The target is an adenylyltransferase/cytidyltransferase family protein from Myroides.

Target sequence: MKTGITFIAFDHLHAGYISMLEEAKSQCDYLIVGLQTNPNNKKDYKVLTPKSLVERYIQLNACKYVDEIVPYITDQDLEDIMCSFNIDVRIIGEEYKGKNFTAKSYCLKKGIEIYYNKR

Starting minibinder sequence: GSLISDEELARADREASAKLEAMFEREVRKMKRRAREDVGDPDSPEWKRRREEIREDRAMKEDFIAKEFPALFAEYERRRRASGGGRD

All structures and changes in binding described here are computed predictions, and none was checked by experiment.

The first candidate carried V28I, in binder helix 1, and the modelled interface improved. Valine had reached only the target's Pro71, whereas isoleucine, one carbon larger, lay against Pro71, Tyr72 and Ile73. The binder's Met31 also picked up the target's Ser84 and Phe85, although binder Arg58 lost some contacts. Fuller coverage of a nonpolar patch probably explains the gain, and this candidate became the parent.

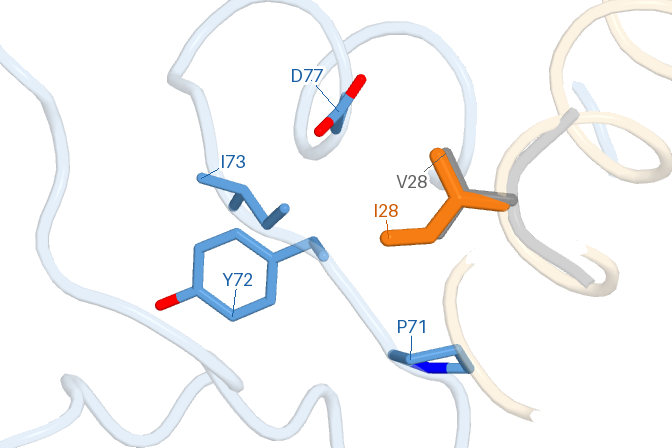
V28I, with the old side chain in gray, the new one in orange, and target Pro71, Tyr72, Ile73 and Asp77 in blue. Throughout, dashed lines are the polar contacts of just the one model drawn; only those that persist from model to model count as bonds in the text.

R80H, in helix 3, was predicted to be harmless. Arginine had rested against the target's Gln59 and Ala62, and histidine kept Gln59 while exchanging Ala62 for Glu55. The trade along this target helix appeared even, and the parent was kept.

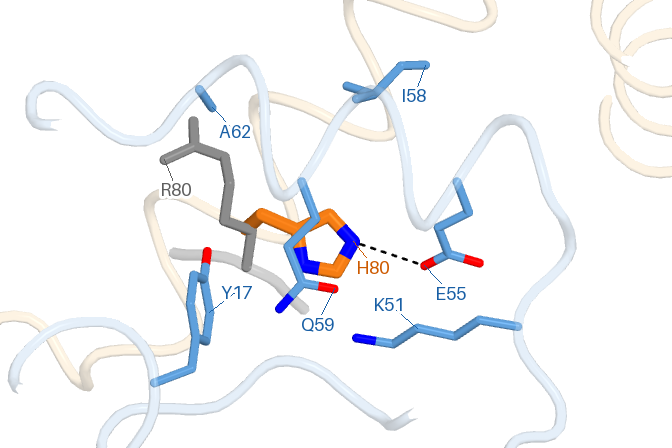
R80H beside target Glu55, Ile58, Gln59 and Ala62.

With Y76M, also in helix 3, the modelled interaction got weaker. The tyrosine had covered the target's Val54, Glu55 and Ile58, but methionine only grazed Glu55. The binder shifted, bringing its Asp13 near the like-charged target Glu55 and taking its Met31 off target Ser84 and Phe85. A slender, flexible chain seemed unable to replace the broad ring, and the swap was dropped.

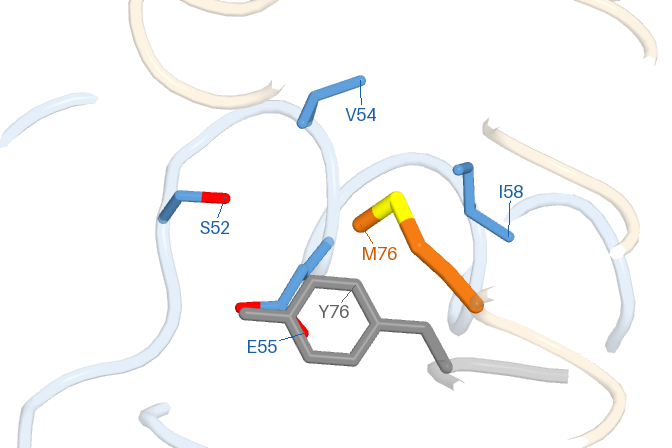
Y76M with target Ser52, Val54, Glu55 and Ile58.

Y76L put leucine at the same position, and the modelled interface deteriorated relative to the parent. Leucine made only glancing contact with the target's Glu55 and Ile58, and the binder shifted with the same side effects as for methionine. Hydrophobicity alone was apparently not enough here, so tyrosine stayed.

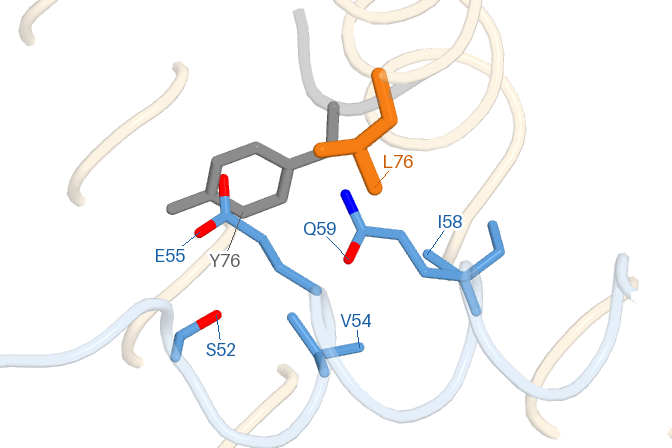
Y76L with target Val54, Glu55, Ile58 and Gln59.

R58K, in helix 2, left the modelled interaction about as strong as before. Arginine had hydrogen-bonded to the target backbone at Asn61, Val66 and Asp67, and to the Asn61 side chain. Lysine, lacking the multi-pronged guanidinium group, made none of these bonds and lay against target Glu68. New contacts from the binder's Trp47 and Arg50 to the target's Cys83, Ser84 and Asn86 may have compensated. The swap was not carried forward.

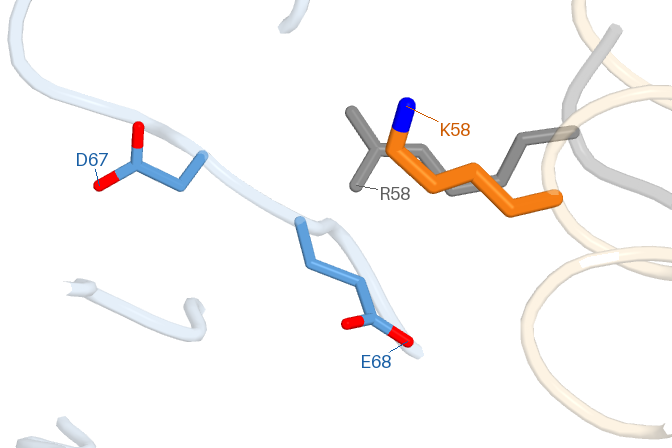
R58K near target Asp67 and Glu68, with the old binder superimposed on the new pose.

The next swap, I28Y, was predicted to be harmful. Tyrosine gave up isoleucine's contacts with the target's Pro71, Tyr72 and Ile73 and hydrogen-bonded to target Asp77, which lost its salt bridge to the binder's Lys32. The long, polar-tipped ring probably overshot the patch that a compact aliphatic side chain fitted. The parent kept Ile28.

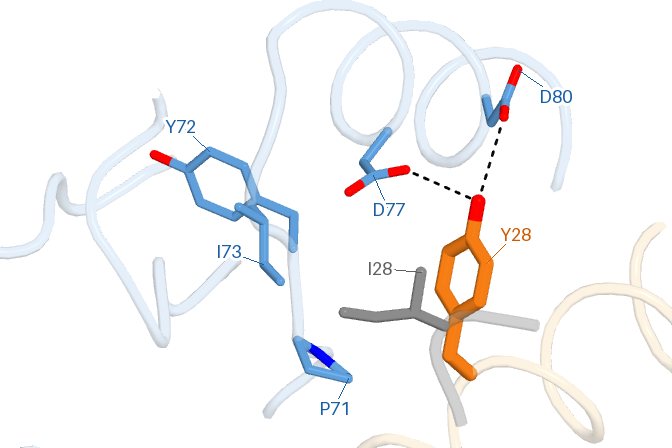
I28Y among target Pro71, Tyr72, Ile73, Asp77 and Asp80.

With R34W, toward the end of helix 1, the modelled interaction got stronger. Arginine had only brushed the target's Ser84 and Phe85, while tryptophan settled against both, its flat indole a plausible partner for the phenyl ring. The binder's Met31 gained target Val70 and Pro71, and its Pro42 formed a backbone hydrogen bond to target Asn86. These gains seemed to outweigh the losses, which included the salt bridge from binder Arg50 to target Glu68. V28I/R34W became the parent.

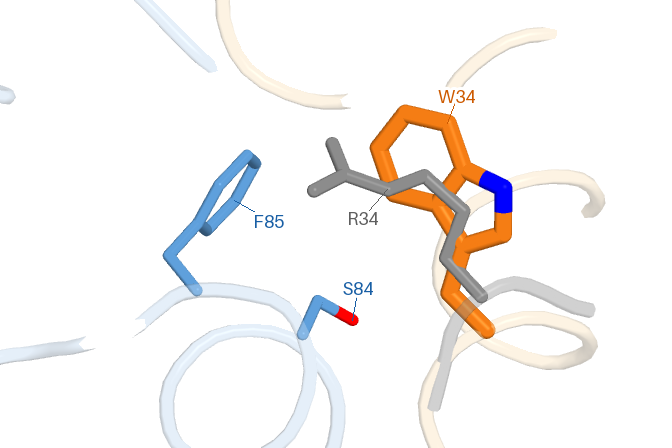
R34W beside target Ser84 and Phe85.

D6E, near the start of helix 1, made no appreciable difference to the modelled interface. Neither acidic side chain had a lasting contact with the target, so the extra length had nothing to act on, and the parent stood.

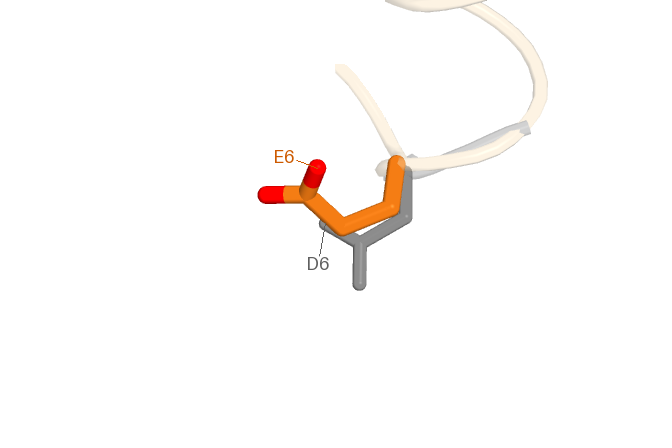
D6E, with no target residue near enough to be drawn.

The charge reversal E62R, in helix 2, was predicted to be harmless. Glutamate had touched and hydrogen-bonded to the target's Asn61, whereas arginine found no regular partner. That bond was probably worth little, as is common where water competes for polar groups. The swap was not adopted.

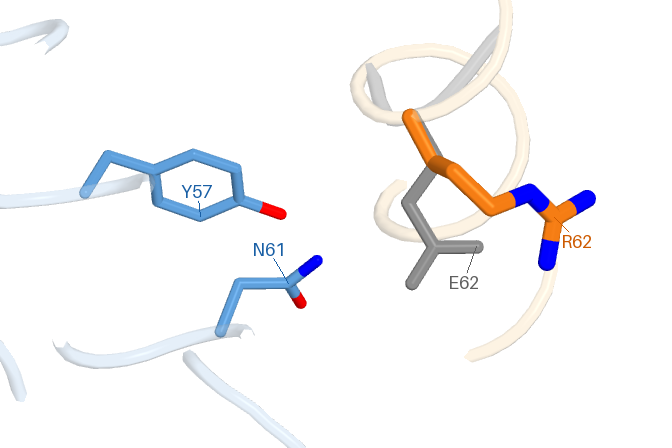
E62R with target Tyr57 and Asn61.

After I54L, in helix 2, the modelled interface was essentially as good as the parent's. Both isomers contacted the target's Glu68, Val70 and Phe85, suggesting that the site accepts either branching pattern. A salt bridge from binder Arg55 to target Glu68 disappeared without evident cost. Isoleucine was retained.

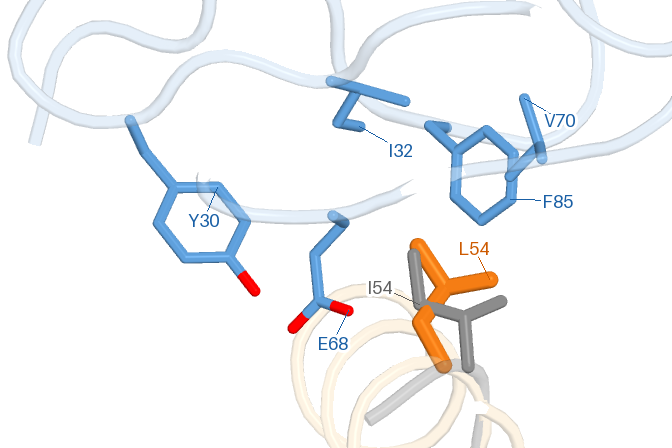
I54L among target Tyr30, Ile32, Glu68, Val70 and Phe85.

S17N, in helix 1, neither strengthened nor weakened the modelled interaction noticeably. Serine had hydrogen-bonded to the target backbone at Val54, and asparagine reached the backbone of Leu53 as well. The added bond may only have repaid the cost of stripping water from the amide, and the parent was unchanged.

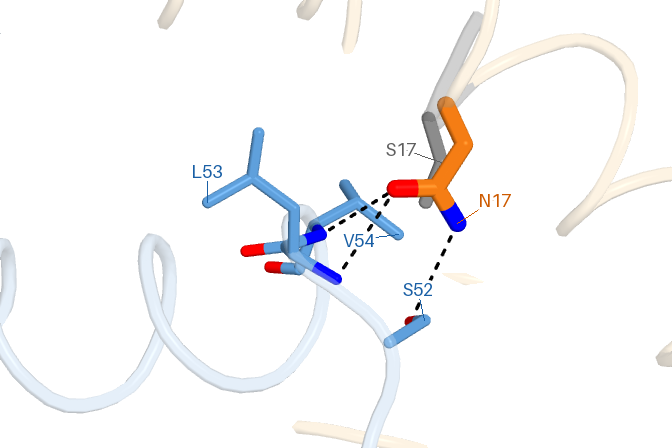
S17N beside target Ser52, Leu53 and Val54.

E21D, one helical turn further on, was predicted to be harmless. Glutamate had merely skimmed the target's Tyr45 and Leu53, and the shorter aspartate skimmed Leu53 alone. There was apparently little to lose, and the swap was set aside.

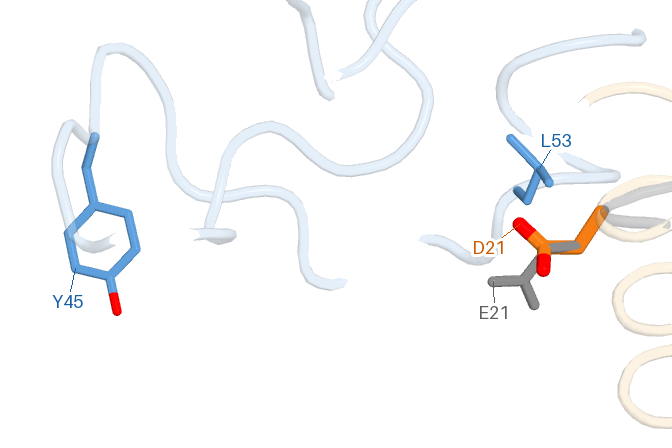
E21D with target Tyr45 and Leu53.

When I54W was tried, the modelled interface deteriorated. Tryptophan kept contact with the target's Val70 and Phe85 and hydrogen-bonded to its Glu68, but helix 1 gave up contacts: binder Phe24, Met31 and Trp34 lost target Leu35, Val70 and Phe85, respectively. Since leucine had been tolerated, the likely cause was bulk crowding out neighbors that shared the same surface. The parent kept Ile54.

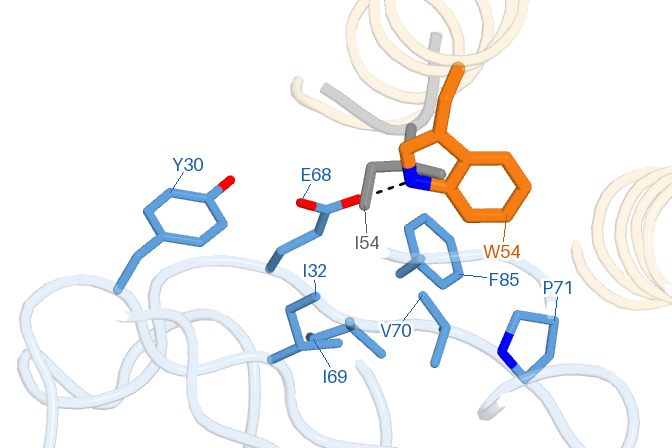
I54W among target Tyr30, Glu68, Val70, Pro71 and Phe85.

With E27D, in helix 1, the modelled interaction held steady. Glutamate and aspartate both lay against the target's Pro71, so that contact did not seem to need the longer chain. The parent remained in place.

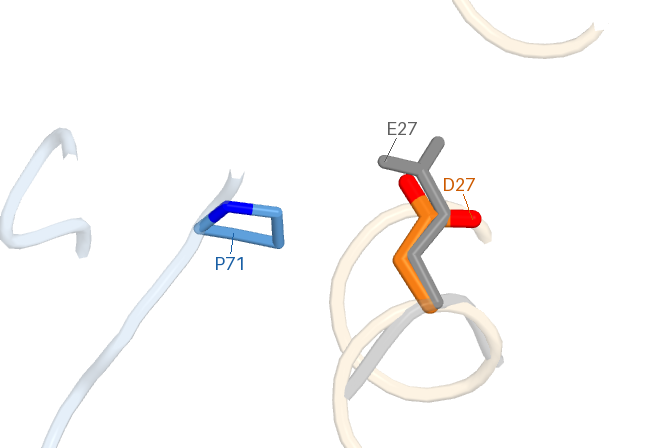
E27D beside target Pro71.

R50I, in helix 2, was predicted to be severely harmful. Arginine had hydrogen-bonded to the backbone of the target's Ser84 and lain along its Phe85, while isoleucine made no persistent contact. The binder's Met31 also lost target Val70 and Pro71, along with its backbone hydrogen bond to Ser84. Arginine's reach and polar tip probably secured this end of the interface in a way that a short hydrocarbon could not. The swap was rejected.

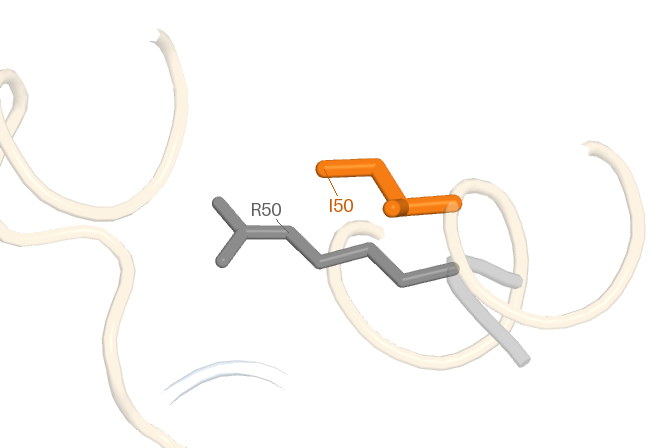
R50I, with the old binder superimposed on the new pose and no target residue near enough to be drawn.

Y76H returned to helix 3, and the modelled interaction got weaker. Histidine touched the target's Glu55 and Ile58, just as tyrosine did in this parent, so the local contacts do not explain the result. Elsewhere, binder Arg55 lost its salt bridge to target Glu68, though that had been tolerated with I54L. Taken with the methionine and leucine candidates, this suggests a preference for tyrosine's larger ring, which was kept.

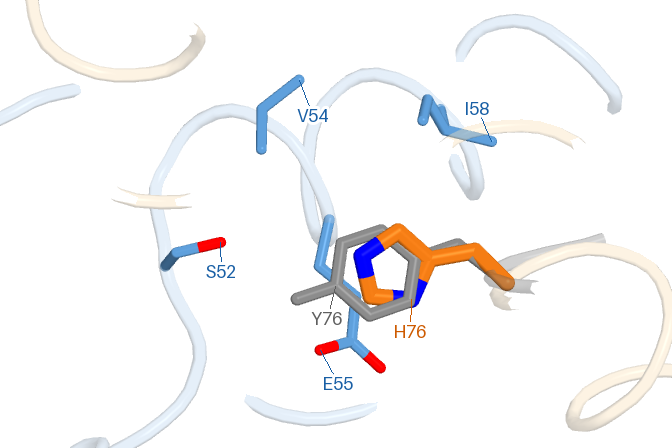
Y76H with target Ser52, Val54, Glu55 and Ile58.

L20N, in helix 1, left the modelled interface about level with the parent's. Leucine had contacted the target's Leu53, Val54 and Tyr57, and asparagine kept only Leu53. The binder's Ser17 and Ile65 gained contacts with target Val54 and Ile58, respectively, which may have offset the lost nonpolar surface. The swap was not taken up.

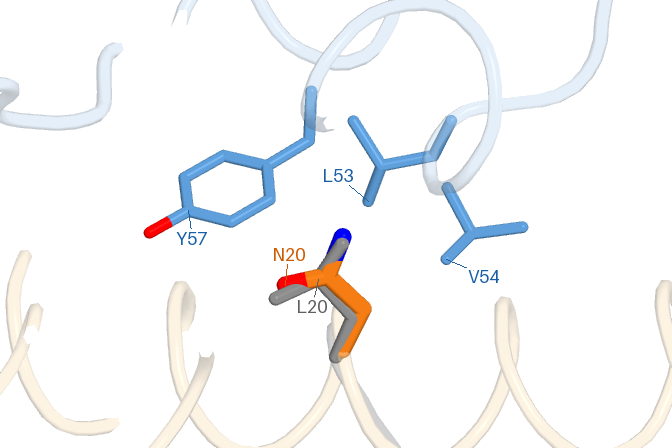
L20N beside target Leu53, Val54 and Tyr57.

The best design overall was V28I/R34W, whose modelled interface was greatly improved over the starting design's and was predicted with confidence.

Final sequence: GSLISDEELARADREASAKLEAMFEREIRKMKRWAREDVGDPDSPEWKRRREEIREDRAMKEDFIAKEFPALFAEYERRRRASGGGRD

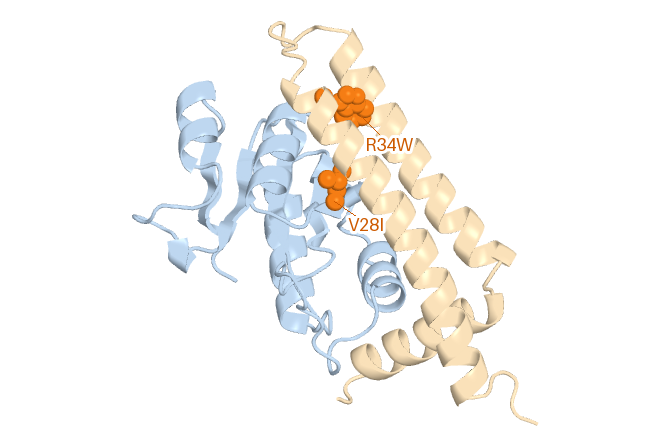
The final complex, with the target in pale blue, the binder in pale orange, and the side chains changed by V28I/R34W as orange spheres.

The predictions favor a binder that covers two largely nonpolar areas of this target. The first runs from the target's Val70 to Ile73 strand across to its Ile81, Ser84 and Phe85. Here the binder did best with a compact branched side chain, isoleucine, at 28, a broad aromatic at 34, and isoleucine or leucine at 54. Binder Arg50 supplied a long hydrogen-bond donor for the target backbone, and replacing it caused the largest predicted loss. The second area is the target helix bearing Leu53, Val54, Tyr57 and Ile58, where tyrosine was preferred at binder position 76 over every alternative tried. The binder's Phe24 spanned both areas and its Met31 made extensive contact with the first, but neither was swapped, so their importance is inferred from the structures alone.

The predictions argue against oversized rings at binder positions 28 and 54, a short nonpolar residue at 50, and smaller side chains at 76. They also give no support to trading nonpolar contact for a new hydrogen bond. Binder positions 6, 17, 20, 21, 27, 58, 62 and 80 each tolerated the one swap tried there, without predicted benefit.